Scientist: The target is a sulfurtransferase of the TusA family, from Oceanospirillales: MNKQPLSLEGATLPFWRYCSGEQQVIEFDSTGCECPLPMMNAMAGLERIARTGETLVMINGFEPQGLYERVRGCFAWRVEALDERRVMVVFTACDGCESHDFSDRYCKGG

The starting nanobody, numbered sequentially along its chain, is: EVQLVESGGGLVQAGGSLRLSCVASGIDLNDNAQAWYRQPPGNERDWVATITDSDTYYADSVKGRFTVSRDNAKNTLYLQMNSLEPEDTATYYCWDNENVIWGQGTLVTVSS

Computed backbone of the complex, before any changes:
């Protein structure tokens, strides 16, 4: 797969765009990043896919449980082990979620 | 012609300090996010630090030793590296979110 750099408003980590089969995918890797960077970038990605219908791939060192609570009802997700240290979380938008509130982008604490 | 150019790398003894610079041309670093990454020899590129308009963030391995900052008047991103350890040896890259660009890198070698 040829991943192309993607400029994404609100992102603070590199994003990439590519096709996987017939799916258009955007992807970022927040492994090792300090809170709230994983959440910030996930929410930026989710805001985009709510408009575009793309798939968001989040690579992270662990399942982001706080993120799931913030996006429940508007996004579906599945989790795969990427390797012994990382997980891959794959999000897709549900219908009508373009107006979801993406402003809650940080971890509590700090 | 949008460009990021890193400088300030070199050979330094463990315990020493270096200041890396990343000069931007053709873009304005203000109101954006930038980051420093590093690529140790033979390894993948690792996140080091991120700066936004309101906050800075650091990898656990550099927290307390490295400081990211930005001088908007000079359109320059900095990484102050103190108490350097051999494990900090890497090519250091700056990255800009708005233009999705990387610099060419500057090599830091920390000898014991």
């Amino acid at each position: 797969m040829n991943k192309q750099p993607l400029s994404l408003e609100g992102a603070t980590l590199p994003f990439w765009r590519y096709c996987s089969g017939e799916q258009q995918v955007i992807e970022f890797d927040s492994t090792g990043c300090e809170c709230p960077l994983p959440m910030m970038n996930a929410m930026a990605g989710l805001e985009r896919i709510a408009r575009t219908g793309e798939t968001l791939v989040m690579i992270n060192g662990f399942e982001p449980q706080g993120l799931y609570e913030r996006v429940r009802g508007c996004f579906a997700w599945r989790v795969e082990a990427l390797d012994e240290r990382r997980v891959m979380v794959v999000f897709t938008a549900c219908d009508g979620c373009e107006s979801h509130d993406f402003s809650d982008r940080y971890c509590k604490g700090g | 012609e949008v460009q990021l150019v890193e400088s300030g790398g070199g050979l330094v003894q463990a315990g020493g300090s270096l200041r890396l610079s990343c000069v931007a041309s053709g873009i304005d670093l203000n109101d954006n996010a930038q980051a420093w990454y590093r690529q140790p020899p033979g390894n993948e590129r690792d996140w080091v630090a991120t700066i936004t308009d309101s906050d800075t963030y650091y990898a656990d391995s550099v927290k307390g030793r490295f400081t990211v900052s930005r001088d908007n008047a000079k359109n320059t991103l900095y990484l102050q590296m103190n108490s350097l350890e051999p494990e900090d040896t890497a090519t250091y890259y700056c990255w800009d979110n708005e233009n999705v660009i990387w610099g060419q890198g500057t090599l830091v070698t920390v000898s014991s």

Colleague: All structures and binding outcomes here are computed predictions, not assay measurements.

Scientist: The binder's A33, in CDR1, rests against target T12, and V100, in CDR3, against target P5, L6 and S7. How does A33M+V100Y affect the thermodynamic favourability of binding?

Colleague: It is predicted to fall steeply. No reliable bound arrangement emerges. Both side chains grow, so crowding is plausible, but either could be responsible.

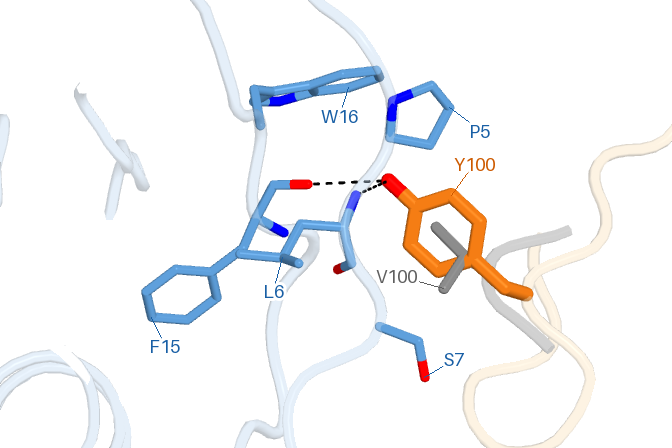
V100Y beside target P5, L6, S7, F15 and W16, with the old side chain gray, the new one orange and target residues blue. Dashes in these pictures mark polar contacts in a single prediction; some don't hold up in repeat predictions, and the text doesn't count them.

Scientist: T52, in CDR2, grazes target T12, while N97, in CDR3, contacts target A11 and hydrogen-bonds to its backbone. Does T52F+N97S reduce affinity?

Colleague: No, predicted affinity increases, and this variant becomes the baseline. F52 lies against target T12 and M40, while S97 only brushes S7 and A11. Added packing or a smaller residue at 97 may outweigh the lost hydrogen bond.

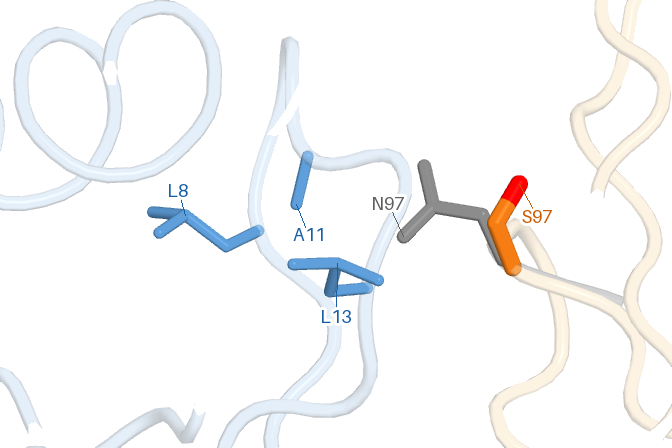
N97S with target L8, A11 and L13.

Scientist: Binder V100 contacts target P5, L6 and S7. Does binding get worse or better with V100A?

Colleague: Better, the predictions say, so V100A joins the baseline. Alanine keeps all those contacts, suggesting that a methyl group suffices and fits this loop more comfortably than branched valine.

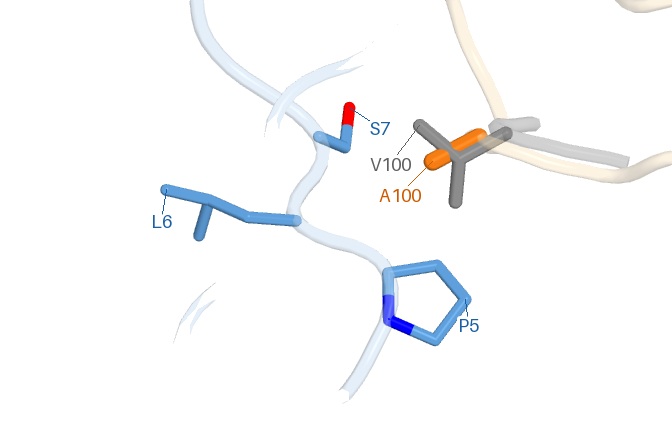
V100A with target P5, L6 and S7.

Scientist: Binder S97 only skims target S7 and A11. What happens to binding with S97L?

Colleague: It is expected to deteriorate sharply. Leucine packs against A11 and makes a backbone hydrogen bond to S7, but binder F52 loses target M40. The extra bulk may shift how the binder sits.

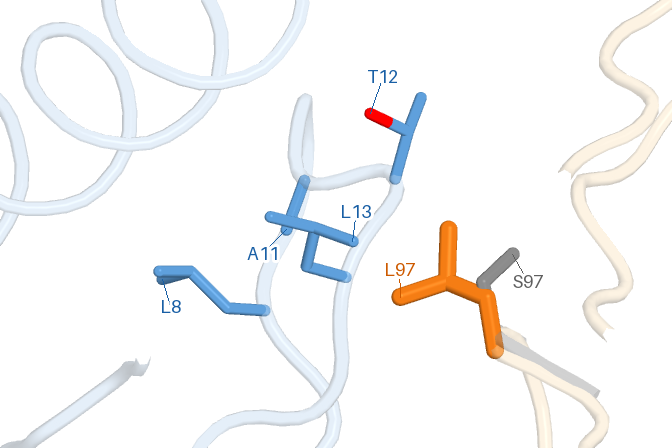
S97L with target L8, A11, T12 and L13.

Scientist: Binder A33 contacts target T12, and N99, in CDR3, grazes target S7. How does A33F+N99T affect the favourability of binding?

Colleague: It goes far down in the predictions. F33 reaches target T12 and M40, while T99 has no lasting contact. Binder F52 loses both T12 and M40, and A100 loses P5. The new ring may displace F52, though N99T could contribute.

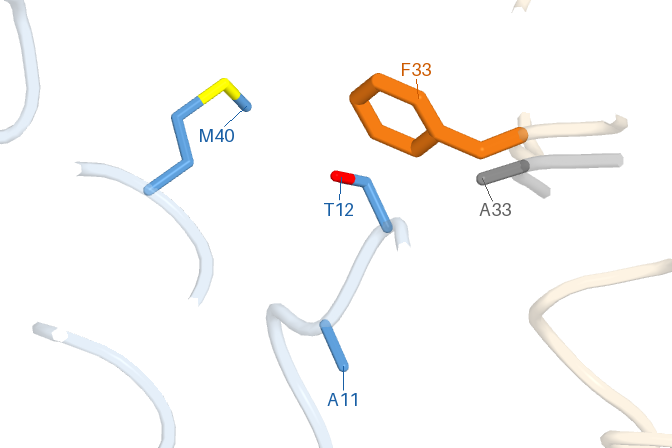
A33F with target A11, T12 and M40.

Scientist: In CDR3, E98 makes a backbone hydrogen bond to target S7, which N99 brushes. Does E98K+N99G lower affinity?

Colleague: No, computed affinity rises, and both substitutions enter the baseline. K98 keeps the bond, G99 makes no persistent contact, and binder F52 loses target M40. The contacts don't explain the gain; the reversed charge or glycine's backbone freedom might.

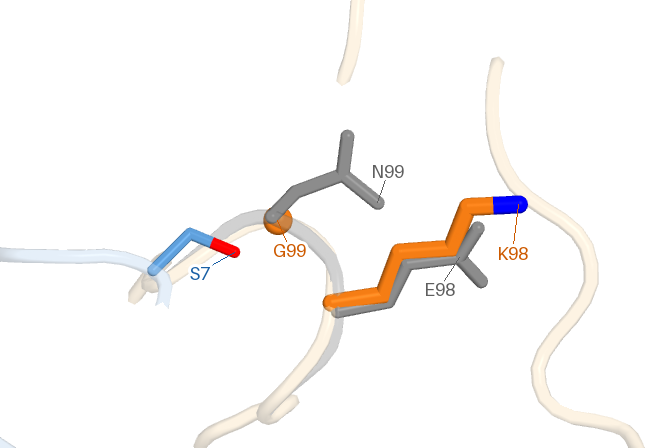
E98K+N99G with target S7.

Scientist: S54, in CDR2, has no stable contact with the target. Is binding worse or better with S54G?

Colleague: Most likely neither, by prediction, so the baseline keeps serine. Glycine makes no stable contact either, as suits a position outside the interface.

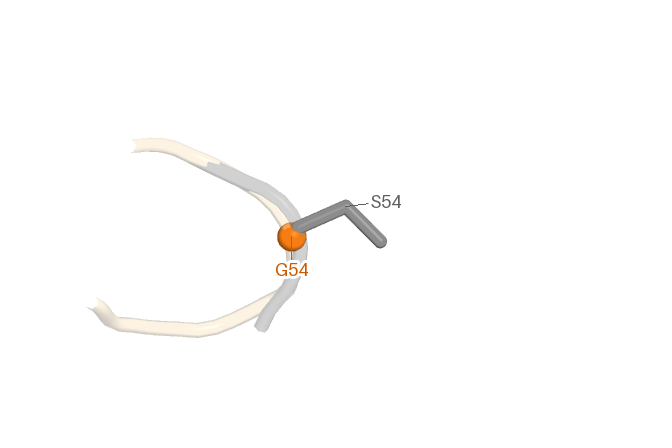
S54G, with no target residue near enough to draw.

Scientist: Binder S97 skims target S7 and A11, and A100 sits against target P5, L6 and S7. What does S97M+A100W do to binding?

Colleague: Modelled binding deteriorates greatly. M97 grazes target S7, L8 and A11. W100 spreads over P5, L6, P14, F15 and W16 and hydrogen-bonds to the L6 and F15 backbones, while binder W102 loses its contact with target W16. Either larger residue may disturb the fit despite the added contacts.

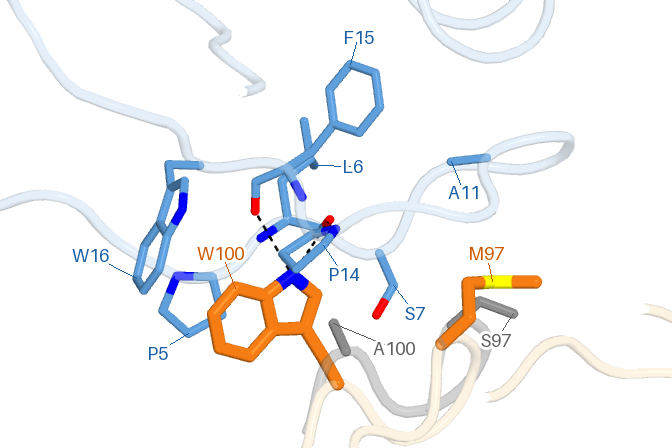
S97M+A100W with target P5, L6, S7, A11, P14, F15 and W16.

Scientist: Binder A33 touches target T12, and Y57, in CDR2, covers target E34, P36 and L37. How does favourability respond to A33W+Y57R?

Colleague: It is predicted to drop steeply, with no dependable complex. Tryptophan may not fit beside T12, or arginine's charge may suit nonpolar P36 and L37 poorly.

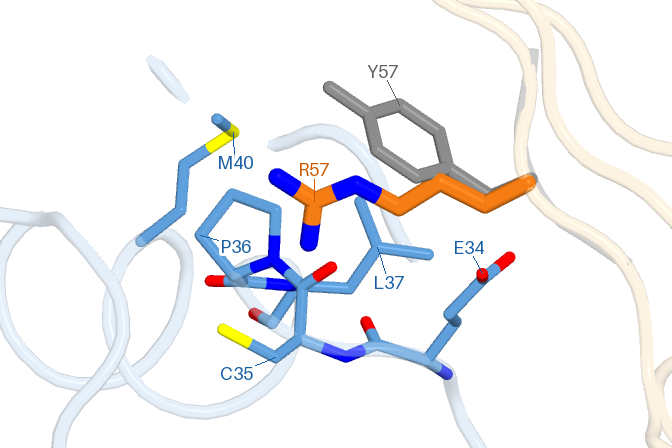
Y57R laid onto the baseline's pose, with target E34, C35, P36, L37 and M40.

Scientist: Binder A33 meets target T12, and W95, in CDR3, lies across target T12, L13 and P14. Does A33W+W95F reduce affinity?

Colleague: Yes, predicted affinity decreases greatly, and no convincing pose emerges. Every variant enlarging position 33 has fared badly, suggesting little room there, but each carries a second substitution.

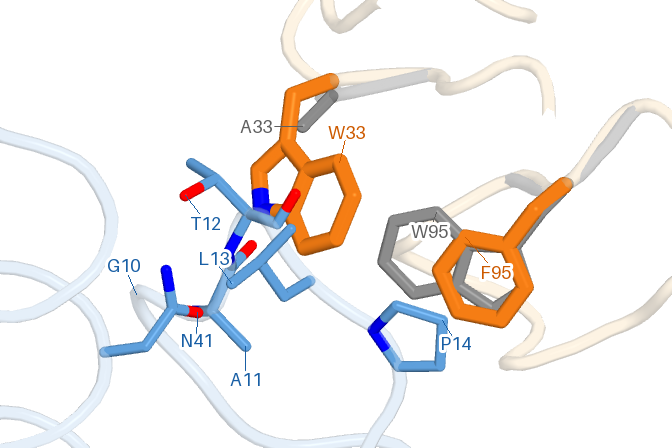
A33W+W95F laid onto the baseline's pose, with target G10, A11, T12, L13, P14 and N41.

Scientist: Binder S97 brushes target S7 and A11, and K98 has a backbone hydrogen bond to S7. Is binding worse or better with S97P+K98E?

Colleague: Much worse, as modelled. E98 keeps the bond, P97 meets target T12 and binder F52 regains M40, but W95 loses T12 and A100 loses L6. Proline's rigid ring may reshape CDR3, and undoing the charge reversal may also cost something.

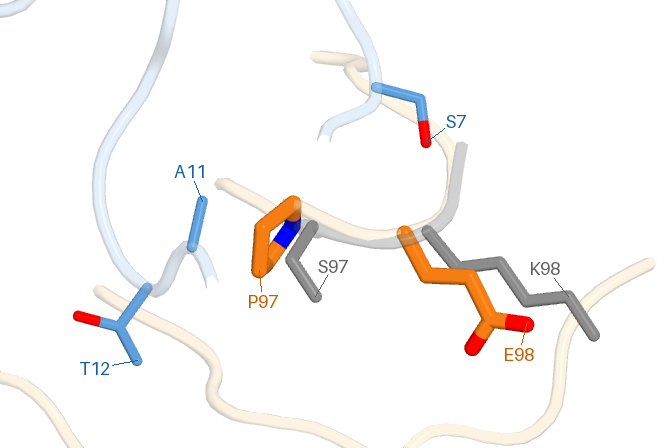
S97P+K98E with target S7, A11 and T12.

Scientist: Binder A100 nestles against target P5, L6 and S7. What happens with A100R?

Colleague: Binding is expected to deteriorate sharply. Arginine touches the same residues, but binder K98 loses its backbone bond to S7. The long, charged side chain may push the loops out of alignment.

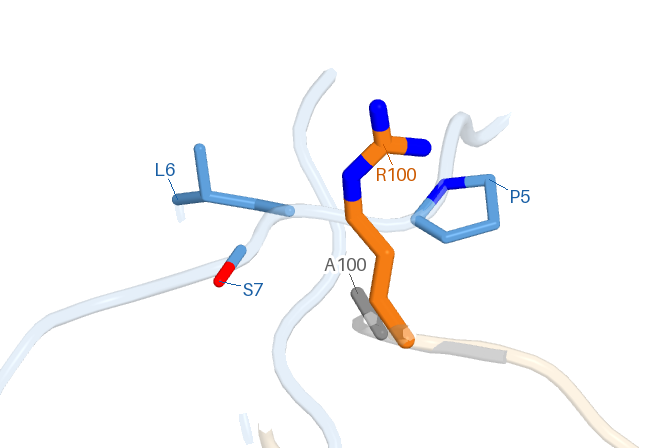
A100R with target P5, L6 and S7.

Scientist: Binder W95 spans target T12, L13 and P14. How does W95V affect the favourability of binding?

Colleague: It falls a long way in the predictions. Valine reaches only P14. Binder S97 picks up T12, but A100 loses L6 and S7, and W102 loses P14. Tryptophan's broad ring seems both to cover this loop and to position neighbouring binder residues.

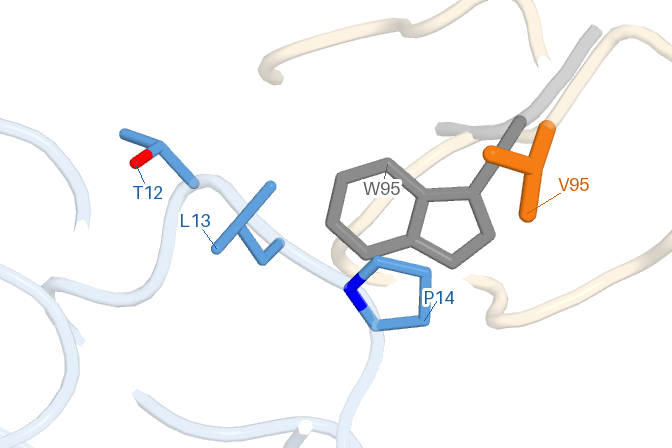
W95V with target T12, L13 and P14.

Scientist: Binder F52 leans on target T12. Does F52V weaken affinity?

Colleague: No, computed affinity seems steady, and the baseline keeps F52. Valine also reaches T12, so that contact apparently needs no aromatic ring.

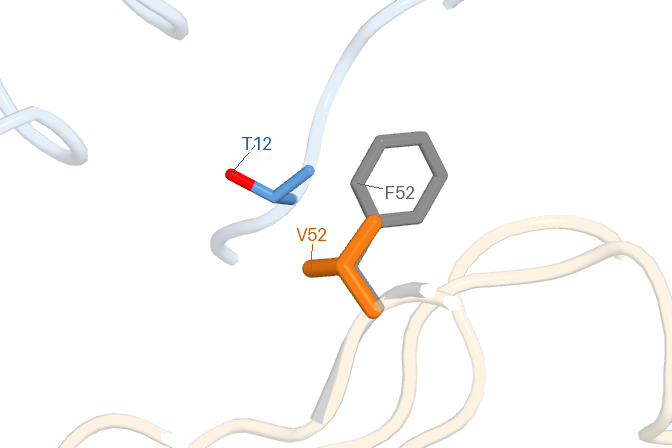
F52V with target T12.

Scientist: Binder Y57 covers target E34, P36 and L37. Does binding get worse or better with Y57V?

Colleague: Neither, according to the predictions, so Y57 stays. Valine holds only L37, and binder Y58 loses its backbone hydrogen bond to E34. However, binder F52 gains P36 and L37, and T50 gains T12, which may compensate.

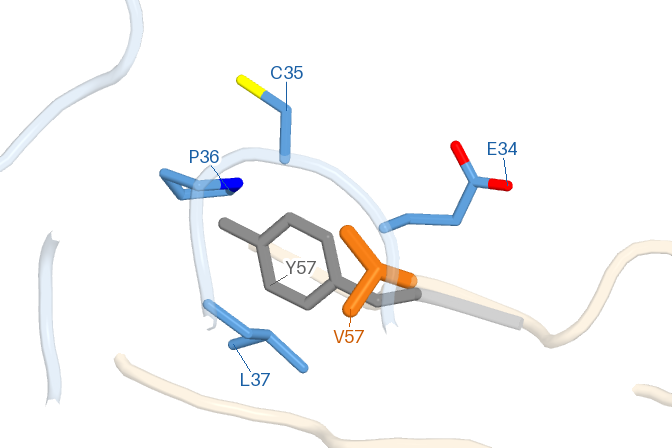
Y57V with target E34, C35, P36 and L37.

Scientist: In CDR2, T50 contacts L37 on a target helix, and Y58 makes a backbone hydrogen bond to target E34. What happens with T50I+Y58N?

Colleague: Predicted binding deteriorates greatly. I50 only grazes target T12, L13 and L37, and N58 has no lasting contact. In the binder's framework, W47 loses L37 and E44 loses its salt bridge to target R86. W47 gains a bond to the backbone of target T31 and F52 reaches M40, suggesting a shifted pose that either substitution could cause.

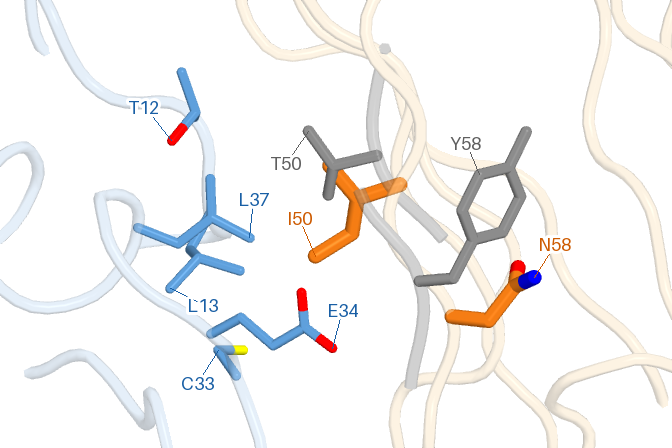
T50I+Y58N with target T12, L13, C33, E34 and L37.

Scientist: Binder T50 rests on target L37. How does T50N affect favourability?

Colleague: It is essentially unaffected in the predictions, so the baseline keeps T50. Asparagine retains L37 and hydrogen-bonds to the backbone of target T12. That bond may merely repay the cost of shedding water from the amide.

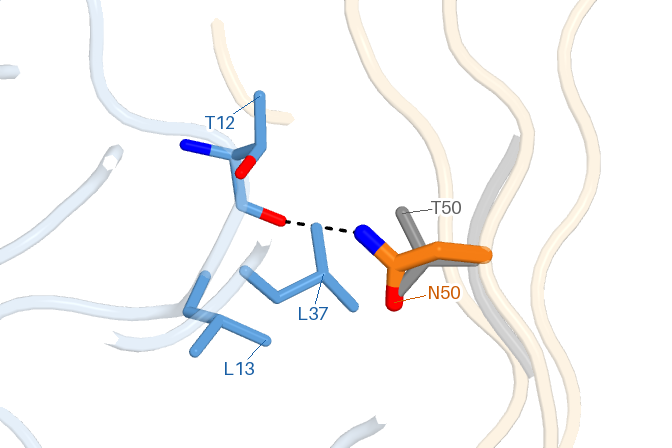
T50N with target T12, L13 and L37.

Scientist: Binder F52 contacts target T12, and S97 skims target S7 and A11. Does F52Q+S97T reduce affinity?

Colleague: Yes, modelled affinity decreases sharply. Q52 and T97 both touch T12, while binder W95 loses it, as it does in the variant with proline at 97. Threonine may intrude on W95, though polar glutamine could share the blame.

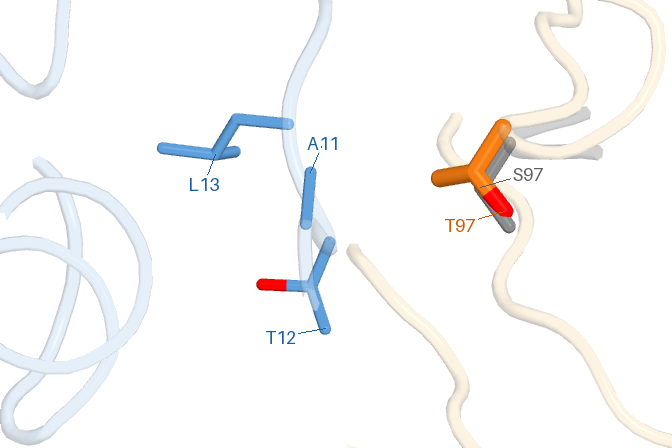
S97T with target A11, T12 and L13.

Scientist: Binder A100 sits against target P5, L6 and S7. Is binding worse or better with A100Q?

Colleague: Worse, the predictions indicate. Glutamine keeps L6 and S7 and hydrogen-bonds to the backbones of target L6 and F15, but loses P5. The new bonds apparently cannot offset accommodating a larger side chain.

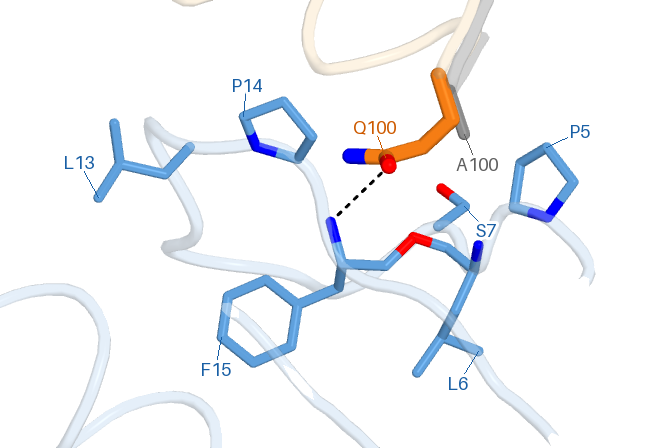
A100Q with target P5, L6, S7, L13, P14 and F15.

Scientist: Which design is best overall?

Colleague: The baseline carrying T52F+N97S+E98K+N99G+V100A. It has a confidently modelled interface and is predicted to bind far better than the start: EVQLVESGGGLVQAGGSLRLSCVASGIDLNDNAQAWYRQPPGNERDWVATIFDSDTYYADSVKGRFTVSRDNAKNTLYLQMNSLEPEDTATYYCWDSKGAIWGQGTLVTVSS

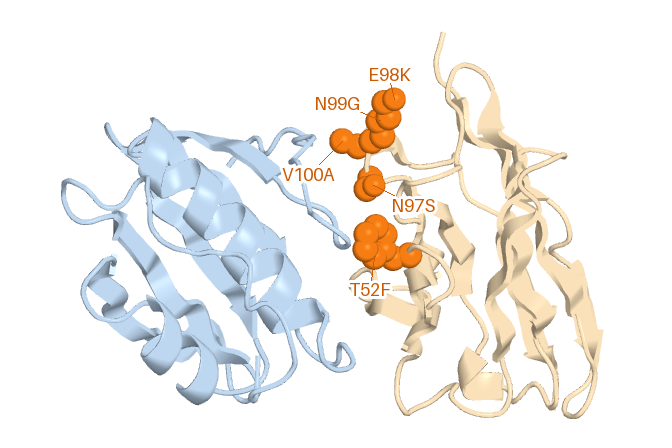
The final complex, with the target pale blue, the binder pale orange and side chains that differ from the start as orange spheres.

Scientist: What does this target want from a binder?

Colleague: The predictions favour aromatic cover with small residues alongside. Binder W95 lies over target T12, L13 and P14, where valine is a poor replacement. Framework Y37 and W102 also meet P14, and W102 reaches W16. Binder W47, T50 and Y57 gather around target L37, with W47 extending over G32, C33 and E34. Binder K63 and E44 form salt bridges to target E34 and R86, while Y58 and K98 make backbone hydrogen bonds to E34 and S7. Most framework contacts are untested by substitution.

Against target P5, L6 and S7, the predictions favour alanine at binder position 100. They also favour serine at 97, alanine at 33, and K98 with G99, though only leucine at 97 is tested alone among those positions. Individually, binder positions 52 and 57 tolerate valine, 50 asparagine and 54 glycine. Avoid shrinking W95 or adding bulk at 97, 100 and probably 33, even when it promises extra contacts.